The starting design is a 94-residue minibinder set against a bacterial methyltransferase type 11 domain-containing protein.

Target sequence: MSSTLPQEMQQHTYAIMDRVEDSHWWFVGRRAILETFLRDIVTPPSRRLSRGRPGLNATAGRDRDSRRDAGATIRILDVGCGTGANLEMLSQFGEAEGVDVSDDALEFCRRKGLKVQKGLAETLPYADETFDVTTALDVVEHLDDDIEGLKEMFRVTKRGGHSLIFVPAFMWLWGVQDDISNHRIRYTKREIVERLEKAGFTVERATYANWTFFAPILGGRTLMRLTGIKPESENNVNVSALNGIFGKLFSAERFWLKNFNFPFGVSIVVVARRA

Starting binder: EKYVYKNENYILIYDPKTNIVILKEIKKKKDGKKEEVINTFTMTLEDFMAFLVMGLYEGIQPFFLEFFMPEPLSKEDFDFLWEVLIKILEEEEQ

Modelled complex:
């Protein structure tokens, strides 16, 4: 599909994607939630409570050994990095690089100075136990063999390292898509956890996210279908005001997710570990 | 001044001073000469961009159309709105 577009339209497409993902409240809020989980992965609470004992941490005086043994230099892989919006966020936590199948998306990433290469999730072009953290953000649901992709993420994740997985939980707004796809694409929390465990991971945390959109979407769609109410001659919808309200509610989920899980939501966030 | 773009099914009005897009869904009446606005959607340009990007990038119905317009855009209407977005963005760069 993308290969049939003129080059000028292809360039606009990725520039538009980048502009939207950088600034739009949905993507900004989702990244804020993901950052919360990443901070827990790379800076455990016990380290934060440390009294900050002087110089004996062996970080500066033991650079060669510390870099190999400690998490001082975090290597991060983003599987399915797209235009790199999440790579920029990930770079705040360590040395981040990405892999994607799309040459056009990768070219866009390289123009932004991001470290990326071409590869399939099911055959990652990296050696065993290379990364401290691996991520798959809205990627696993697109794989033909999701367990094989997760096994590859397990393979390239170091022992003691972590994976952060973000997938759609319920696309009930896309109930028509369920009829199209029939047997997959949506995950329950149990389903994605089981797949990660089959891939070799130990799941440390799994929670629904984005639940503040769950009830209004279901309620609004159901109300319109059940009542059959046609607005009068003109239905006036302020899309940006609705998005603004939901953006604030969505972003606030991060405060709850610091300490608690949600029982429902439109997405699932999973923190998994390679023991 | 506001910019106006129109095809058979939609009127899009963009106001560069406010950065607001108004998208009106229209339907011709049976007499063939009058047009009836059946829906009006008001959003920022950024929300309009997100609307089209999600349709193109994810291959799914744009979010607010799923919510208020249960039938998907035709390819012709999507291409029209995409071309309008490109024209708006090119005007913005100048």
């Amino acid at each position: 599909m993308s290969s049939t577009l003129p080059q000028e339209m292809q360039q606009h497409t990725y520039a538009i994607m980048d502009r939207v993902e950088d600034s739009h409240w949905w993507f900004v809020g989702r990244r804020a939630i993901l950052e919360t989980f990443l901070r827990d992965i790379v800076t455990p609470p016990s380290r934060r409570l440390s009294r900050g004992r002087p110089g004996l941490n062996a970080t500066a005086g033991r650079d060669r050994d510390s870099r190999r043994d400690a998490g001082a230099t975090i290597r991060i892989l983003d599987v399915g990095c797209g235009t790199g919006a999440n790579l920029e966020m990930l770079s705040q936590f360590g040395e981040a690089e990405g892999v994607d199948v799309s040459d056009d998306a990768l070219e866009f990433c390289r123009r932004k100075g991001l470290k990326v290469q071409k590869g399939l999730a099911e055959t990652l072009p990296y050696a065993d136990e290379t990364f401290d953290v691996t991520t798959a953000l809205d990627v696993v649901e697109h794989l033909d063999d999701d367990i094989e992709g997760l096994k590859e993420m397990f393979r390239v994740t170091k022992r003691g390292g972590h994976s952060l997985i973000f997938v759609p939980a319920f696309m009930w707004l896309w109930g028509v898509q369920d009829d199209i796809s029939n047997h997959r694409i949506r995950y329950t929390k149990r389903e994605i956890v089981e797949r990660l465990e089959k891939a070799g991971f130990t799941v440390e945390r799994a929670t629904y996210a984005n639940w503040t959109f769950f009830a209004p979407i279901l309620g609004g769609r159901t109300l319109m279908r059940l009542t059959g109410i046609k607005p009068e001659s003109e239905n006036n919808v302020n899309v940006s005001a609705l998005n603004g309200i939901f953006g604030k509610l969505f972003s606030a989920e991060r405060f709850w997710l610091k300490n608690f899980n949600f029982p429902f939501g439109v997405s699932i966030v999973v923190v998994a570990r390679r023991a | 001044e506001k910019y106006v773009y129109k095809n058979e099914n939609y009127i899009l009005i963009y106001d560069p001073k406010t950065n607001i897009v108004i998208l009106k869904e229209i339907k011709k009446k049976k007499d063939g000469k009058k047009e009836e606005v059946i829906n009006t959607f008001t959003m920022t340009l950024e929300d309009f961009m997100a609307f089209l990007v999600m349709g193109l990038y994810e291959g799914i119905q744009p979010f607010f159309l799923e919510f208020f317009m249960p039938e998907p855009l035709s390819k012709e209407d999507f291409d029209f709105l995409w071309e309008v977005l490109i024209k708006i963005l090119e005007e913005e760069e100048q």

The binder's fourth strand pairs with the target's backbone at N235, V237 and V239. Its first and third helices gather around target I16 and R19, while its second lays phenylalanines against a hydrophobic surface that includes target I217 and L242. All structures and outcomes here come from computer predictions judged at the interface, not from measurements.

Does the mutant with I38L, G55I and E58D outperform the starting design at binding? Yes, it is predicted to, and it becomes the incumbent, the design on which further mutations are made. On the fourth strand, L38 makes a backbone hydrogen bond with target N235, which isoleucine only grazed. In the first helix, I55 rests against target Q177 and I180, where glycine had no lasting contact. Nearby, D58 replaces an unengaged glutamate, forming a hydrogen bond to target W26 and a salt bridge to target R30, though it approaches the target's like-charged D138. Any of the three could contribute.

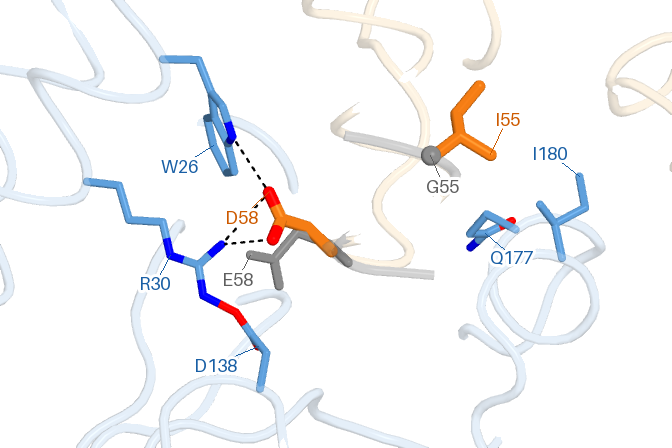
E58D and G55I near target W26, R30, D138, Q177 and I180, with the old binder overlaid on the new pose, old side chains gray, new ones orange and target residues blue. Only one of the repeated predictions is pictured each time, with dashes for its possible hydrogen bonds; the text counts only contacts that most of the models share.

Is binding gained or reduced with V53L? Predicted binding is gained, and the mutation stays. Valine at this first-helix position touches target M17 and F27; leucine keeps both and also reaches I16. The extra carbon probably fills this hydrophobic patch more completely.

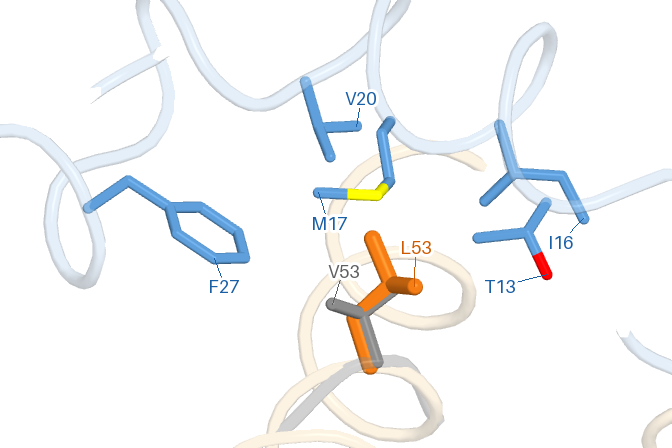
V53L among target I16, M17, V20 and F27.

What's the binding verdict on F64L with I86A? Unfavorable: computed binding is weaker, so the incumbent stands. In the second helix, L64 retains phenylalanine's contact with target V239 and adds L242. In the third, A86 still meets target H12. Elsewhere, binder I55 parts from target I180. Both replacements are smaller and may bury less surface, but their own contacts do not explain the loss.

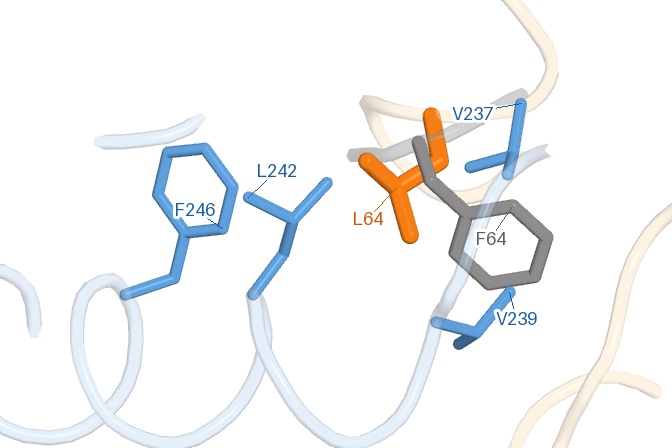
F64L beside target V237, V239, L242 and F246.

Do F41Y, F51L and I86Y bring about stronger binding than the incumbent's? No, modelled binding weakens, and they are dropped. On the fourth strand, Y41 covers target V237 and V239 as phenylalanine did. However, first-helix L51 loses the ring's contacts with target W25 and V239, and Y86 leaves target H12 to merely brush E8. Lost packing is a plausible cause, though no single mutation can be blamed.

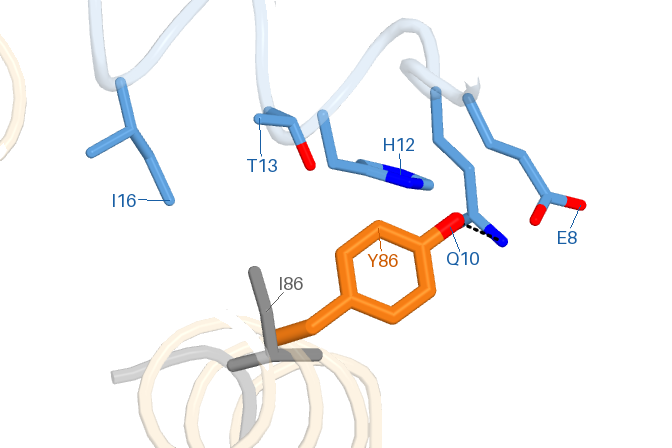
I86Y near target E8, H12 and I16.

What does E66I do to the interaction with the target? Nothing notable; the predicted interaction holds, and the incumbent remains. Like glutamate at this second-helix position, isoleucine lies against target P216 and I217, but it cannot keep the salt bridge to target R221. A better hydrophobic match may offset the lost charge pair.

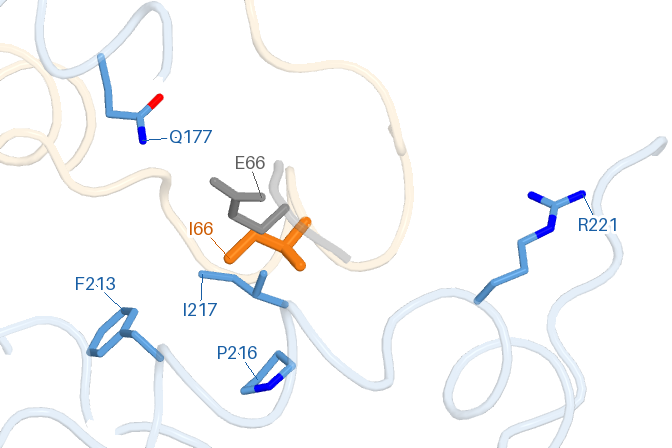
E66I beside target P216, I217 and R221.

Does the mutant with L38I, I55G and E66M outperform the incumbent? No, it is predicted to underperform and is set aside. The two reversions give up the backbone bond to target N235 and the packing against target Q177 and I180. Binder M66 keeps target I217 but loses P216 and the R221 salt bridge. The result fits a useful role for binder L38 or I55 without isolating either.

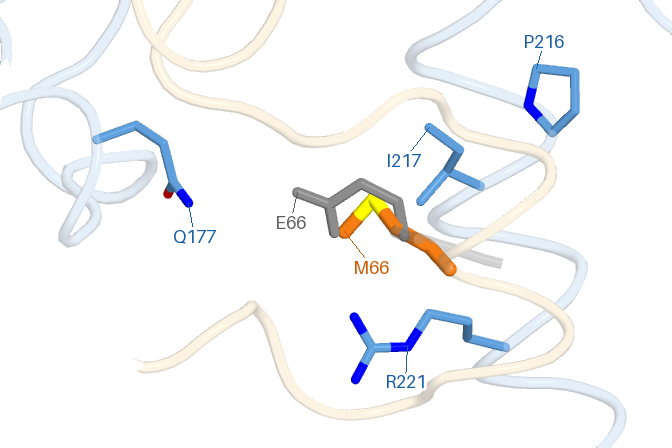
E66M near target Q177, P216, I217 and R221.

Is binding gained or reduced with I60L? Neither; computed binding is about the same, and isoleucine stays. Both isomers reach target W26 and V266 from the loop after the first helix, suggesting that branching matters little here.

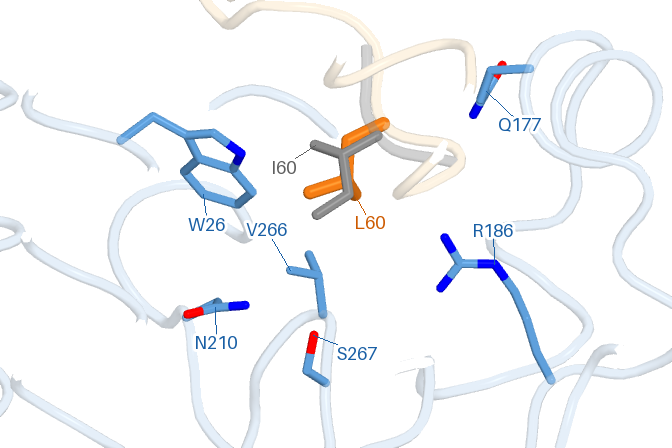
I60L among target W26, R186 and V266.

What's the binding verdict on Q61E with F67L? Favorable: stronger binding is predicted, making this mutant the incumbent. Loop residue 61 exchanges its hydrogen bond and packing with target Q177 for a salt bridge to target R221. In the second helix, L67 keeps target P216 and adds F246. Binder E66 loses its salt bridge to that same arginine, while the backbones of binder L65, M69 and E71 gain hydrogen bonds to it. This network may drive the gain, although the leucine's share cannot be separated.

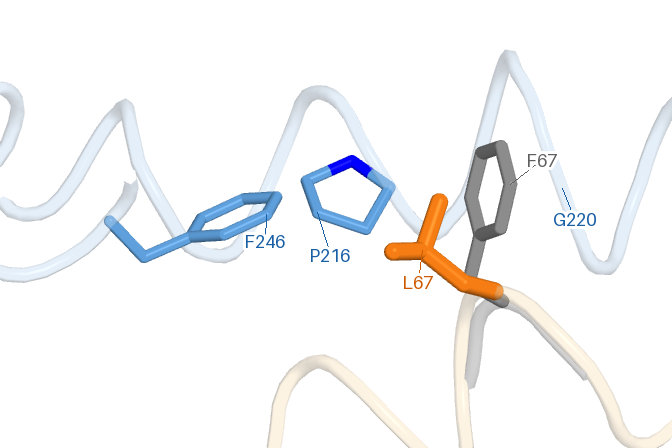
F67L beside target P216, G220 and F246.

Do F41I and I55N bring about stronger binding? No, predicted binding weakens greatly, and neither is kept. Binder I41 only skims target V237 and V239, which the phenyl ring covered. Binder N55 makes hydrogen bonds with target Q177 and S181 but loses isoleucine's contact with I180. The backbone bond between binder T42 and target S240 also disappears. The new polar contacts apparently cannot repay the lost hydrophobic packing.

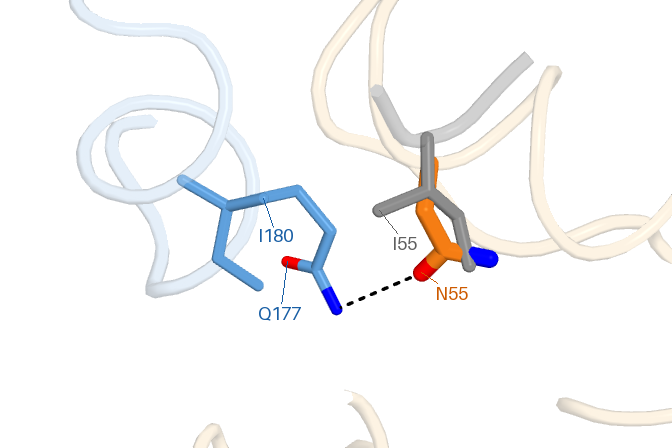
I55N next to target Q177 and I180.

What does F64E do to the interaction? It loosens the modelled interaction, so phenylalanine stays. Glutamate still touches target V239 and adds F246, but burying a carboxylate among nonpolar side chains probably strips it of water with little in return. Together with the earlier mutant containing F64L, this is consistent with a preference for a large hydrophobic ring.

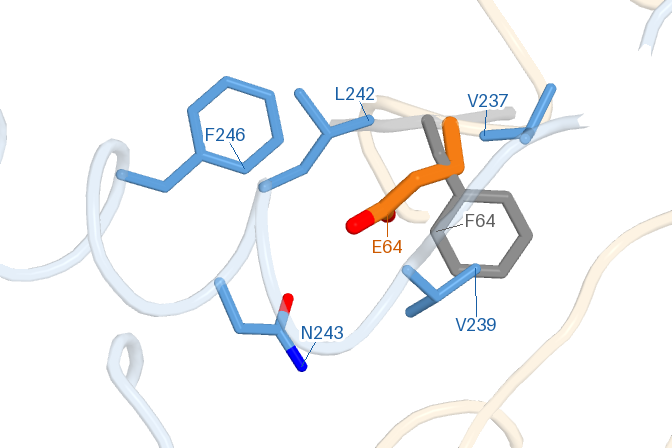
F64E among target V237, V239, L242 and F246.

Does the L53Y mutant outperform the incumbent at binding? No, it underperforms in the prediction, and leucine remains. Tyrosine meets the same target residues, I16, M17 and F27, but contacts shift elsewhere: binder L56 and Y57 gain backbone bonds to target N182 and H183, while binder E46 leaves target V20. Perhaps valine underfills the site, whereas the bulkier, more polar tyrosine nudges the helix aside.

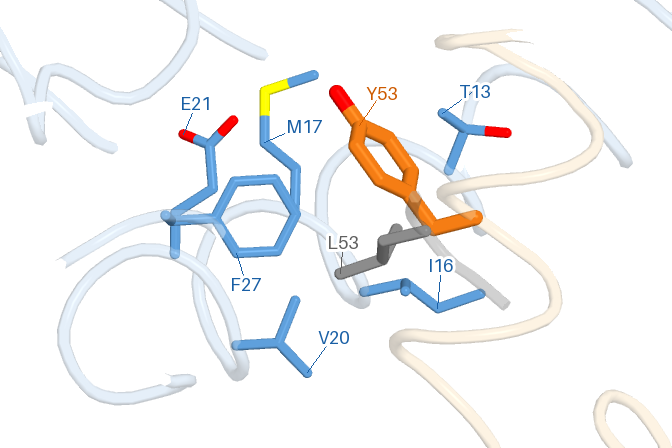
L53Y among target I16, M17, E21 and F27.

Is binding gained or reduced with F41R, L56P and E92D? Predicted binding is sharply reduced, and the mutant is discarded. In the incumbent, F41 covers target V237 and V239, first-helix L56 touches target S3 and L5, and third-helix E92 pairs with target R19. The mutant cannot be placed reliably, so its contacts are unknown. Charge on a hydrophobic patch, proline in a helix and a shorter acid could each do harm.

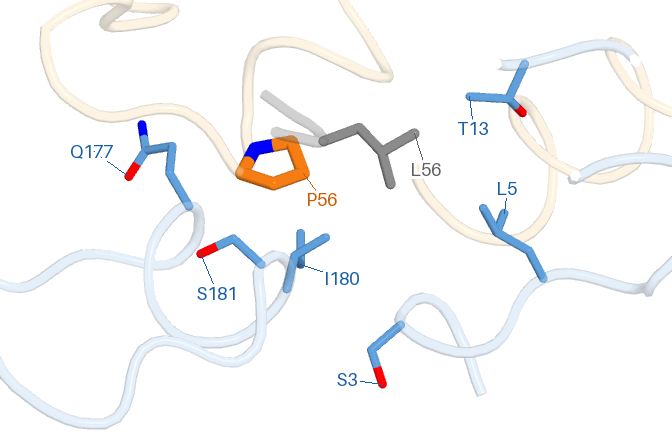
L56P with target S3, L5, T13 and I180.

What's the binding verdict on E66L? Favorable: computed binding is stronger, and this mutant becomes the incumbent. Leucine preserves glutamate's packing with target P216 and I217 and its backbone bond to R221, while binder F63 gains target T212 and F213. Unlike in the E66I mutant, there is no salt bridge to sacrifice, since binder E61 now supplies it. That may let a nonpolar side chain pay off, though leucine's shape could also matter.

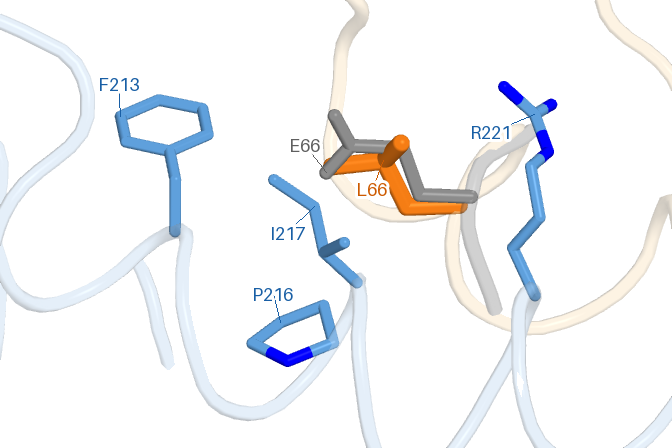
E66L beside target F213, P216, I217 and R221.

Does P70N bring about stronger binding than the incumbent's? No, predicted binding is far weaker, and proline is retained. In the loop after the second helix, proline rests on target M224 and its backbone bonds to target R225; asparagine makes no lasting contact. Binder L66 and E71 also lose their backbone bonds to target R221. Proline's rigid ring probably holds the loop in a shape that presents these groups.

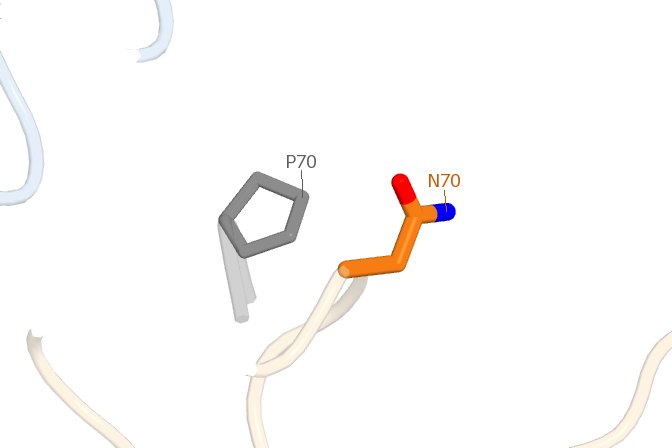
P70N, with the old binder overlaid on the new pose and no target residue near enough to draw.

The best design overall is the E66L mutant, which also carries I38L, V53L, G55I, E58D, Q61E and F67L. It is predicted to bind far better than the start, with a confidently modelled interface.

Final binder: EKYVYKNENYILIYDPKTNIVILKEIKKKKDGKKEEVLNTFTMTLEDFMAFLLMILYDGIEPFFLLLFMPEPLSKEDFDFLWEVLIKILEEEEQ

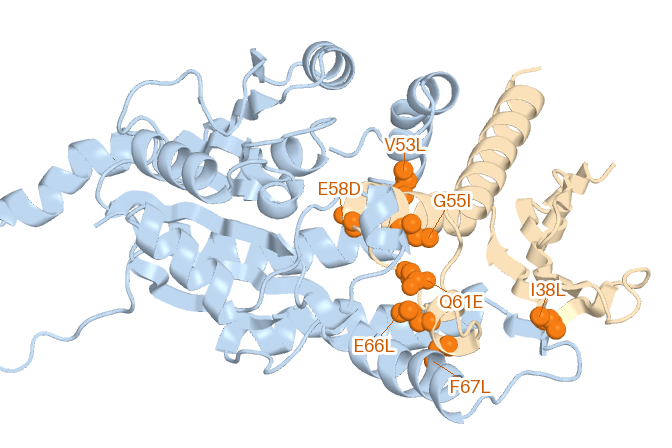
The final complex, with the target pale blue, the binder pale orange and side chains that differ from the start as orange spheres.

The predictions favor a binder that pairs a strand with target N235 through V239 and covers the neighboring valines with phenylalanines at binder positions 41 and 64. In the first helix, they favor a medium-sized hydrophobe at 53, where leucine beats both valine and tyrosine against target I16, M17 and F27. Binder L38, a hydrophobic I55 and an acidic D58 facing target R30 are supported as a group.

Around target R221, the favored arrangement combines an acid at binder position 61 and leucine at 67, which were tested together, with leucine at 66 against target P216 and I217 and proline at 70. Binder position 60 accepts isoleucine or leucine. The predictions argue against glutamate at 64, tyrosine at 53 and asparagine at 70. Less directly, because the mutations came in combinations, they also warn against giving up the rings at 41 and 51, replacing the isoleucines at 55 and 86, or putting proline into the first helix.